The target was a RidA family protein from Bradyrhizobium, with this sequence: MVLGWQYTDPHPHVIVARPTQTLGSRASCHQRSPPVPYWHRRCYSKRSGPHAHRNIGLSMIKRVLPYEGLLHEVVEHDGVLYIGGIVPEDTSLDISGQANDVLGQLARLLETVGSDLAHVLQVTIYMTNLKEKAEFNAAWKAHFTATNLPARAAIGVADLGPGVRLEMTATAARIR
The binder was a nanobody, a single antibody domain, and its starting sequence was: EVQLVESGGGLVQAGGSLRLSCVASGISFLSLLVAWYRQPPGNERDWVATIAGGMTRYADSVKGRFTVSRDNAKNTLYLQMNSLEPEDTATYYCWDYSYDIWGQGTLVTVSS

Computed backbone of the complex, before any changes:
């Protein structure tokens, strides 16, 4: 009985191959602001007010805290913060100490970019020894409430460098 | 109307020092992440230094010579520039991450 369901397509009126026309582009590529990377400013769409159609979603990408010419520690787009990998500063600590170190770093970094742990959306934890996961989880719980726990995966890896027991990546929603 | 205004630029001999200031108005205080950038004549704007909460970071070309700091009571960001070299010649801008605003820039010229 696939046909009757097909469709995913049958319901086509959506699909229109119609192009998205829209709009917007028009206007917008004129003004400038202070010299930020060129492409960011020249084509920044100015959406103000309710129009027939609107925001085509071109918001600025902010990139802060460059590191060694290889990455930025935080990238923001559309109110979502993408946080680079965080490793402990003191690799002599046990897994609980390293977990507290990394989560403290995350909290401080989020504060500087207008967020906090309650607005963390997703976290991936890379651990060199998953047998330490229960001890990691105990430290983890001290930093969140039951209602603000993020989406999370903890994954075993072979190596993260000398003394490093975990590395963590995260995304968060910006508050302001 | 939030504004950032840089000052303290000028002409200085190589090996000399300058201190730049960036004063914010129209807001109660600068955000926790604020930064200095510079644009050498004819070139793109380059990152110089950031202060983010209690943390500071510097471009490799200025480490050990420049120090960023802030005075929250005066709503002011500073850049202390020591051991200046002709390659430091640029217009220097401050930037506030949360408000996404730039100052007008202050010109620093380092002569040999």
């Amino acid at each position: 009985m696939v046909l009757g369901w097909q469709y995913t397509d049958p319901h086509p009126h959506v699909i229109v191959a119609r192009p998205t026309q829209t709009l917007g582009s028009r206007a917008s590529c004129h003004q400038r602001s202070p010299p930020v990377p060129y492409w960011h400013r020249r084509c920044y769409s100015k959406r103000s007010g309710p129009h027939a159609h609107r925001n085509i979603g071109l918001s600025m990408i902010k990139r802060v805290l460059p590191y060694e010419g290889l990455l930025h520690e935080v990238v923001e787009h559309d109110g979502v913060l993408y946080i680079g990998g965080i490793v402990p500063e003191d690799t002599s600590l046990d897994i609980s100490g390293q977990a507290n170190d990394v989560l403290g770093q995350l909290a401080r970094l989020l504060e500087t970019v207008g967020s906090d742990l309650a607005h963390v959306l997703q976290v991936t934890i890379y651990m060199t020894n998953l047998k330490e996961k229960a001890e990691f989880n105990a430290a983890w719980k001290a930093h969140f409430t039951a209602t603000n726990l993020p989406a999370r995966a903890a994954i075993g890896v072979a190596d993260l460098g000398p003394g490093v027991r975990l590395e963590m990546t995260a995304t968060a929603a910006r508050i302001r | 109307e939030v504004q950032l205004v840089e000052s303290g630029g000028g002409l200085v001999q190589a090996g000399g020092s300058l201190r730049l200031s960036c004063v914010a108005s129209g807001i109660s205080f600068l955000s926790l992440l604020v930064a200095w950038y510079r644009q050498p004549p004819g070139n793109e704007r380059d990152w110089v230094a950031t202060i983010a909460g209690g943390m500071t970071r510097y471009a490799d070309s200025v480490k050990g010579r420049f120090t960023v700091s802030r005075d929250n009571a005066k709503n002011t960001l500073y850049l202390q520039m020591n051991s200046l070299e002709p390659e430091d010649t640029a217009t220097y801008y401050c930037w506030d991450y949360s408000y996404d605003i730039w100052g007008q820039g202050t010109l620093v010229t380092v002569s040999s």
Every structure and every effect on binding described here was computed rather than measured, and residues are numbered sequentially along each chain shown.

The first candidate carried S28P/S98L, one replacement in CDR1 and one in CDR3. Together they were predicted to boost binding, so both were carried into the working design. S28 had made no lasting contact with the target, and neither did P28. At position 98, the binder's backbone hydrogen bond to the target's R174 survived the change, while the new leucine side chain also rested against the target's V113. A greasy side chain meeting a greasy neighbor probably helped, but the binder also settled differently on the target, and P28 was never tested apart from L98.

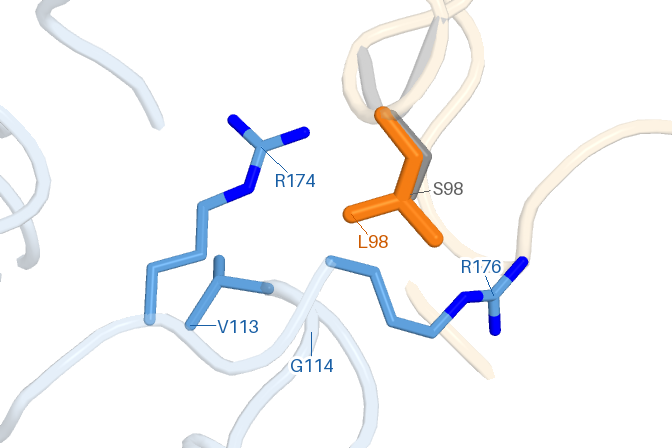
The S98L replacement, with the old side chain in gray, the new one in orange and target residues including V113 and R174 in blue. Only one of the repeated predictions is pictured each time, with dashes for its possible hydrogen bonds; the description keeps to bonds found in a majority of the models.

The next candidate combined G53N/G54S in CDR2 with Y97G in CDR3. It was expected to be a much weaker binder, and the working design stayed as it was. Y97 had lain against the target's K62, V64 and V113, with a hydrogen bond to E76 and a backbone hydrogen bond to K62. G97 kept only the backbone bond. N53 made no more than light contact with R108, E111 and T112, and S54 touched nothing lasting. Glycine has no side chain to replace what tyrosine supplied, which is the likeliest reason for the drop, although three replacements arrived together.

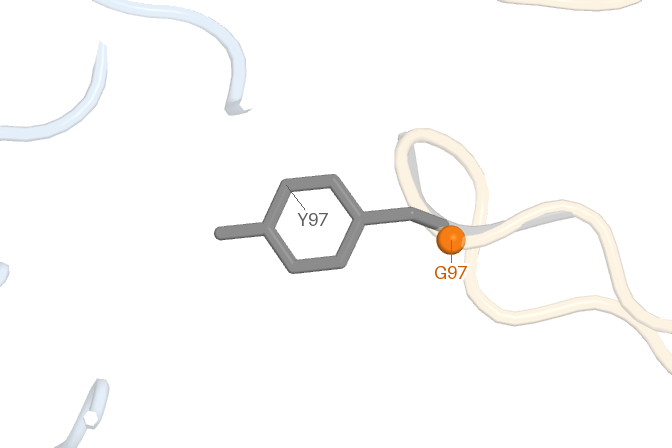
The Y97G replacement, in a view where no target residue lies close enough to be drawn.

L32Y/G54F/D100A came next, changing all three CDRs at once. The trio was predicted to be severely harmful and was not kept. In the working design, L32 sat against the target's E111 and T112, D100 lay against K62, and G54 had no lasting contact. With the replacements in place, the model could not settle on a dependable arrangement, so no new contacts can be read from it. D100A removed a negative charge beside a positively charged lysine, which may have contributed, but the share of each replacement is unknown.

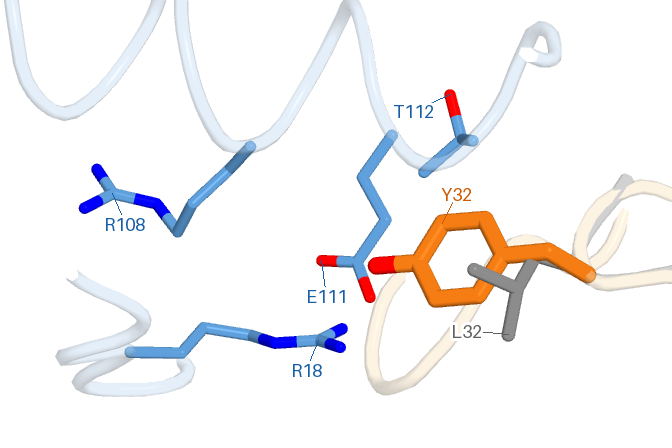
The L32Y replacement, with target residues including E111 and T112.

A single replacement followed in CDR1: L33I. This one was predicted to diminish binding greatly, and L33 remained in the working design. The contacts do not explain why. L33 had rested on the target's V64, whereas I33 touched V64, T112 and V113, which looks like a gain. Leucine and isoleucine are the same size and equally greasy, differing only in where the side chain branches. The binder did take up a different placement, so a mild swap had a large modelled effect, and a longer list of contacts was no guarantee of a better prediction.

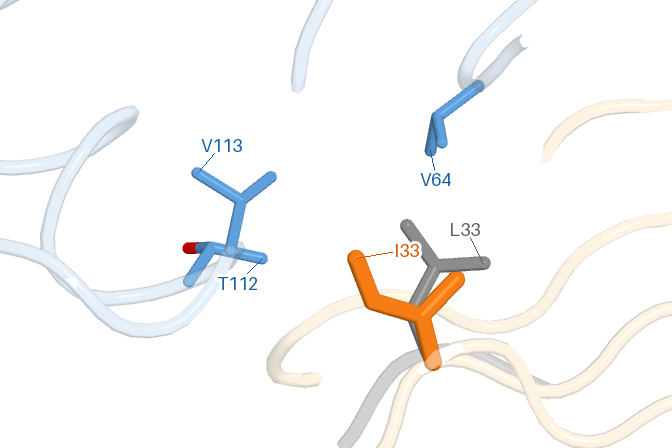
The L33I replacement, with target residues V64, T112 and V113.

The candidate L33G/G54T/L98I touched all three CDRs again. It was expected to bind far more weakly, and none of its replacements was carried forward. I98 preserved both contacts of L98, the one with V113 and the backbone hydrogen bond to R174. T54, like G54, made no lasting contact. The visible loss was at position 33, where leucine's contact with V64 gave way to a faint touch on T112. Losing that greasy side chain is the most plausible cause, though the candidate did not test it alone.

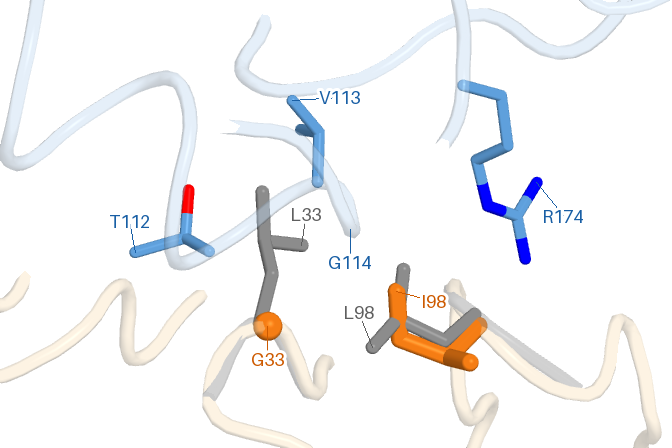
The L98I and L33G replacements, with target residues including T112, V113 and R174.

Then came A52M/G53R/L98D, two replacements in CDR2 and one in CDR3. Binding was predicted to diminish sharply, and the working design was left unchanged. On paper the contacts looked rich: M52 lay against L65 and T112, R53 formed a salt bridge with E111, and D98 formed one with R174 while keeping the backbone hydrogen bond. What disappeared was the contact between L98 and V113. A charged aspartate suits a greasy valine poorly, which may be part of the answer, but the new salt bridges evidently did not make up the difference in the prediction.

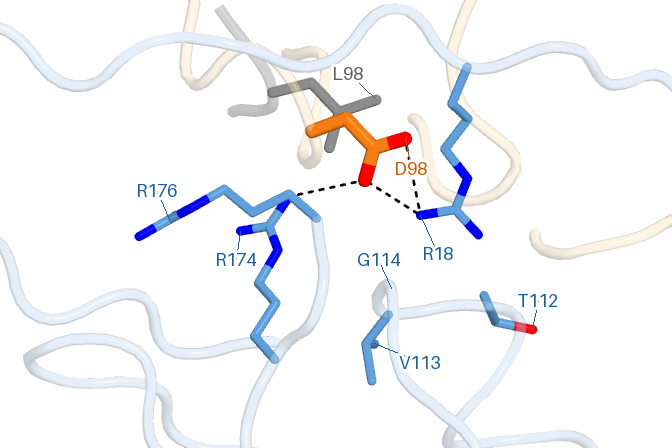
The L98D replacement, with target residues including V113 and R174.

G53N returned, this time by itself. Alone, it was predicted to be helpful, and N53 joined the working design. G53 had only brushed the target's T112. N53 formed hydrogen bonds with E111 and T112 and lay against T112 as well, while the binder shifted slightly and L33 also came to rest on T112. Asparagine's polar side chain probably suited these polar neighbors, where glycine had nothing to offer. The same replacement had appeared earlier in a failing trio, a reminder that a combination's result does not pass judgment on each member.

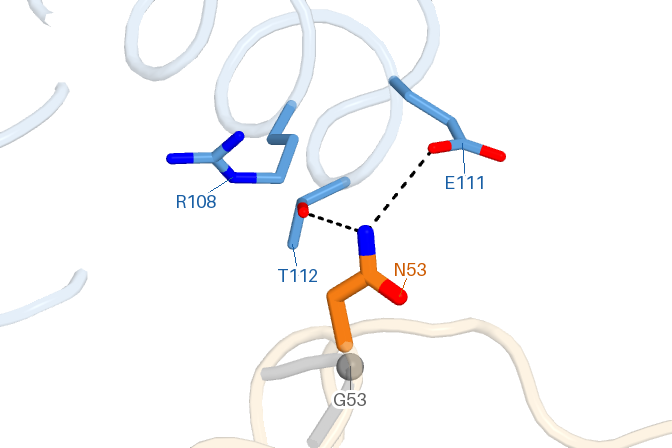
The G53N replacement, with target residues R108, E111 and T112.

L33R/L98I was the following candidate. It was predicted to be strongly harmful, and both leucines stayed. L33 had been lying against the target's V64 and T112, and L98 against V113 with its backbone hydrogen bond to R174. The model gave no dependable arrangement for the replacements. Arginine is long and charged, so it was probably a poor substitute for a leucine facing V64, yet I98 came along with it and cannot be cleared or blamed.

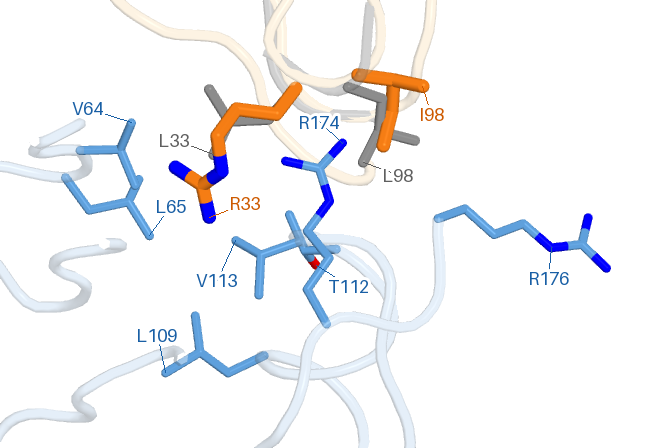
The L33R and L98I replacements, with target residues including V64, T112, V113 and R174.

R57Y/L98R changed one residue in CDR2 and one in CDR3. The pair was expected to be a weaker binder, a plain drop rather than a collapse, and was set aside. R57 had formed a salt bridge with the target's E73; Y57 lost it and leaned on L65 instead. R98 kept the backbone hydrogen bond to R174 but gave up the contact with V113. Both changes removed a favorable match, and the loss of a positive charge opposite E73 seems a reasonable part of the cause.

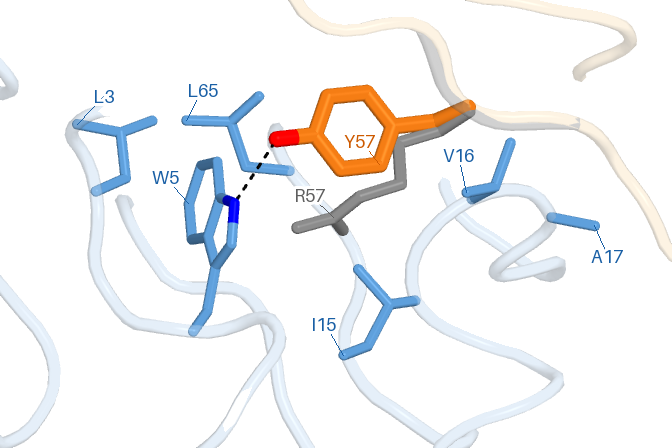
The R57Y replacement, with target residues including L65 and W5.

Next, T56L/R57K altered two neighboring residues of CDR2. These were predicted to be harmless, leaving binding about the same, and the working design kept T56 and R57. Neither T56 nor L56 made a lasting contact. K57 held the salt bridge with E73 and also rested on L65. Lysine and arginine are both long and positively charged, which probably explains why one could stand in for the other.

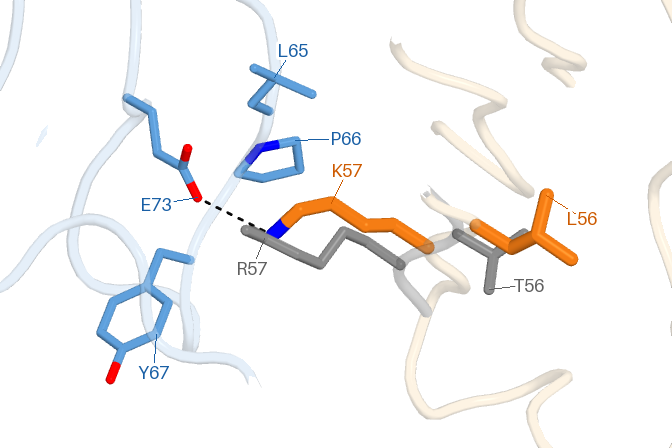
The R57K and T56L replacements, with target residues including L65 and E73.

Two CDR3 tyrosines changed in the candidate Y97N/Y99R. It was predicted to be much worse, and both tyrosines stayed in place. Y99 had no lasting contact to lose. Y97 had a great deal: the target's K62, V64, V113 and R174 beneath its ring, a hydrogen bond to E76 and the backbone bond to K62. The model found no reliable arrangement for the new residues. Asparagine is smaller and lacks an aromatic ring, so it probably could not cover the same surface, though R99 may have added to the trouble.

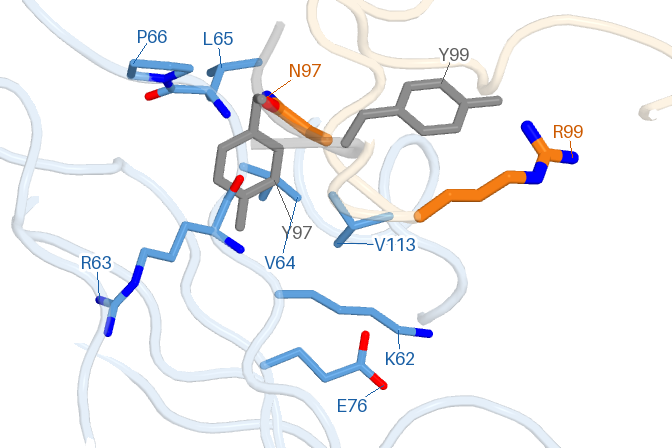
The Y97N and Y99R replacements, with target residues including K62, V64, E76 and V113.

The candidate F29S/M55R/R57K joined one CDR1 replacement to two in CDR2. As a set, they were predicted to boost binding, and all three entered the working design. F29 had made no lasting contact, and S29 made none. M55 had only grazed L65, whereas R55 formed a salt bridge with E73. K57 kept its own salt bridge with E73, rested on L65 and added a hydrogen bond to the backbone of P66. A52 gained contact with L65, while N53 lost its hydrogen bond to E111. Two positive side chains around one glutamate are the likeliest source of the gain, but S29's share was not isolated.

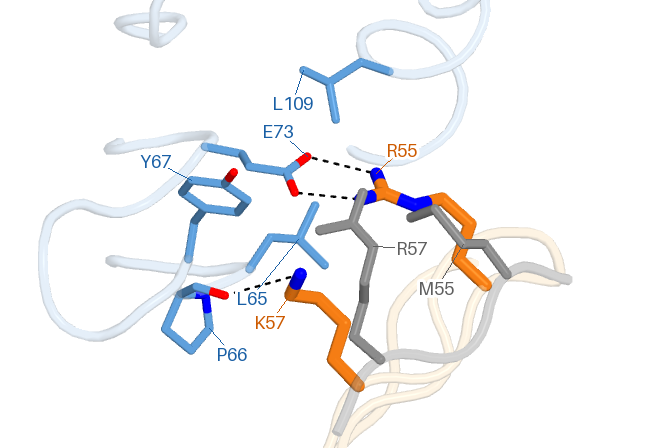
The R57K and M55R replacements, with target residues including L65, P66 and E73.

R55Q/Y97F/L98Y followed. Together they were predicted to be harmful, to a plain rather than drastic degree, and were not adopted. F97 kept the backbone bond to K62 and touched more of the target, including L81, but lost the hydrogen bond to E76. Y98 left V113 for G114 and R174, keeping its backbone bond and adding a hydrogen bond to the backbone of I175. Q55 made no lasting contact. Uncharged glutamine could not replace arginine's salt bridge with E73, a likely cost that the added contacts elsewhere did not appear to repay.

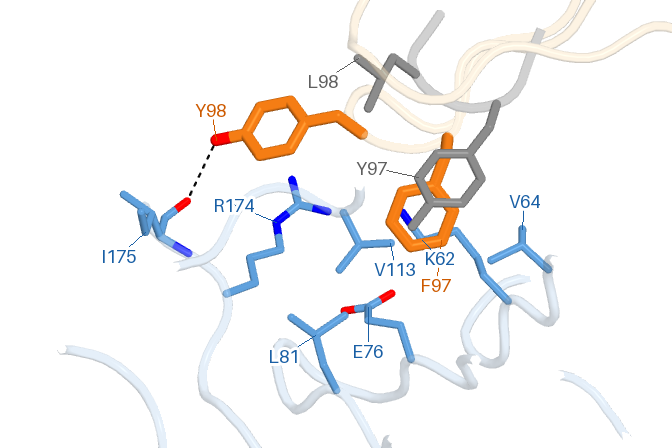
The Y97F and L98Y replacements, with target residues including K62, E76, V113 and R174.

L33F/A52I/K57H placed one replacement in CDR1 and two in CDR2. The result was expected to be a far weaker binder, and the working design did not change. L33 had been touching V64, L65 and T112, A52 had rested on L65, and K57 had served E73, L65 and the backbone of P66. No dependable arrangement emerged for the new trio. Histidine usually carries much less positive charge than lysine, so it may have answered E73 poorly, but the three effects cannot be separated.

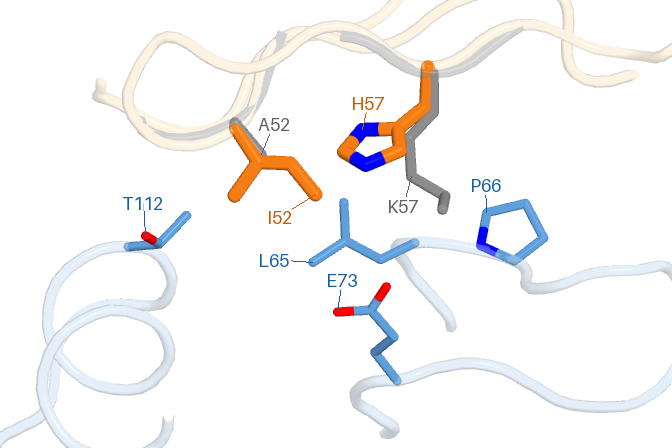
The K57H and A52I replacements, with target residues including L65, P66 and E73.

A52Q/K57W/Y97H was the last candidate. It was predicted to diminish binding severely, and none of it was kept. A52's contact with L65, K57's salt bridge with E73 and Y97's broad set of contacts were all at stake, and the model again offered no trustworthy arrangement. Tryptophan is large and uncharged, so it probably could not do lysine's work beside E73, though Q52 and H97 may have mattered as much.

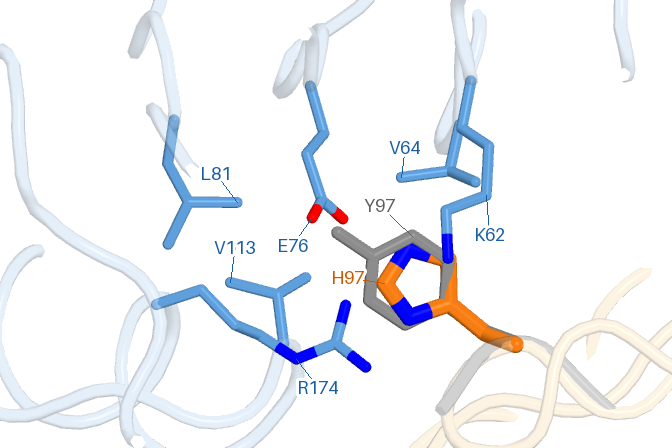
The Y97H replacement, with target residues including K62, V64, E76 and V113.

The best design overall was therefore the one that gained F29S/M55R/R57K on top of S28P/S98L and G53N. It was predicted to be a much stronger binder than the starting nanobody: EVQLVESGGGLVQAGGSLRLSCVASGIPSLSLLVAWYRQPPGNERDWVATIANGRTKYADSVKGRFTVSRDNAKNTLYLQMNSLEPEDTATYYCWDYLYDIWGQGTLVTVSS

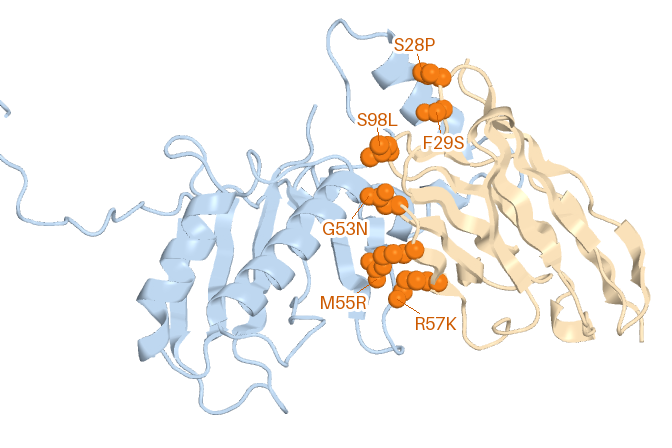
The whole final complex, with the target in pale blue, the binder in pale orange and the side chains that differ from the start shown as orange spheres.

What the predictions favor for this target is a greasy center with charged and polar contacts around it. Position 97 wants tyrosine, which covers K62, V64 and V113 and reaches E76; glycine, asparagine, phenylalanine and histidine all appeared in weaker candidates, though never alone. Position 33 wants leucine. Isoleucine failed there by itself, and glycine, arginine and phenylalanine failed in company, so even gentle changes deserve caution. At position 98, leucine against V113 looks best so far, while isoleucine, aspartate, arginine and tyrosine were tried only alongside other replacements.

Around E73, the predictions favor positive charge: arginine at 55, and lysine or arginine at 57. Neutral side chains there came with losses. Position 53 favors asparagine, the clearest single gain, beside T112. Small A52 is best left alone until a larger residue is tested separately, and L32 and D100 also merit keeping, on thinner evidence. Above all, the predictions advise against trading a well-matched contact for a greater number of new ones.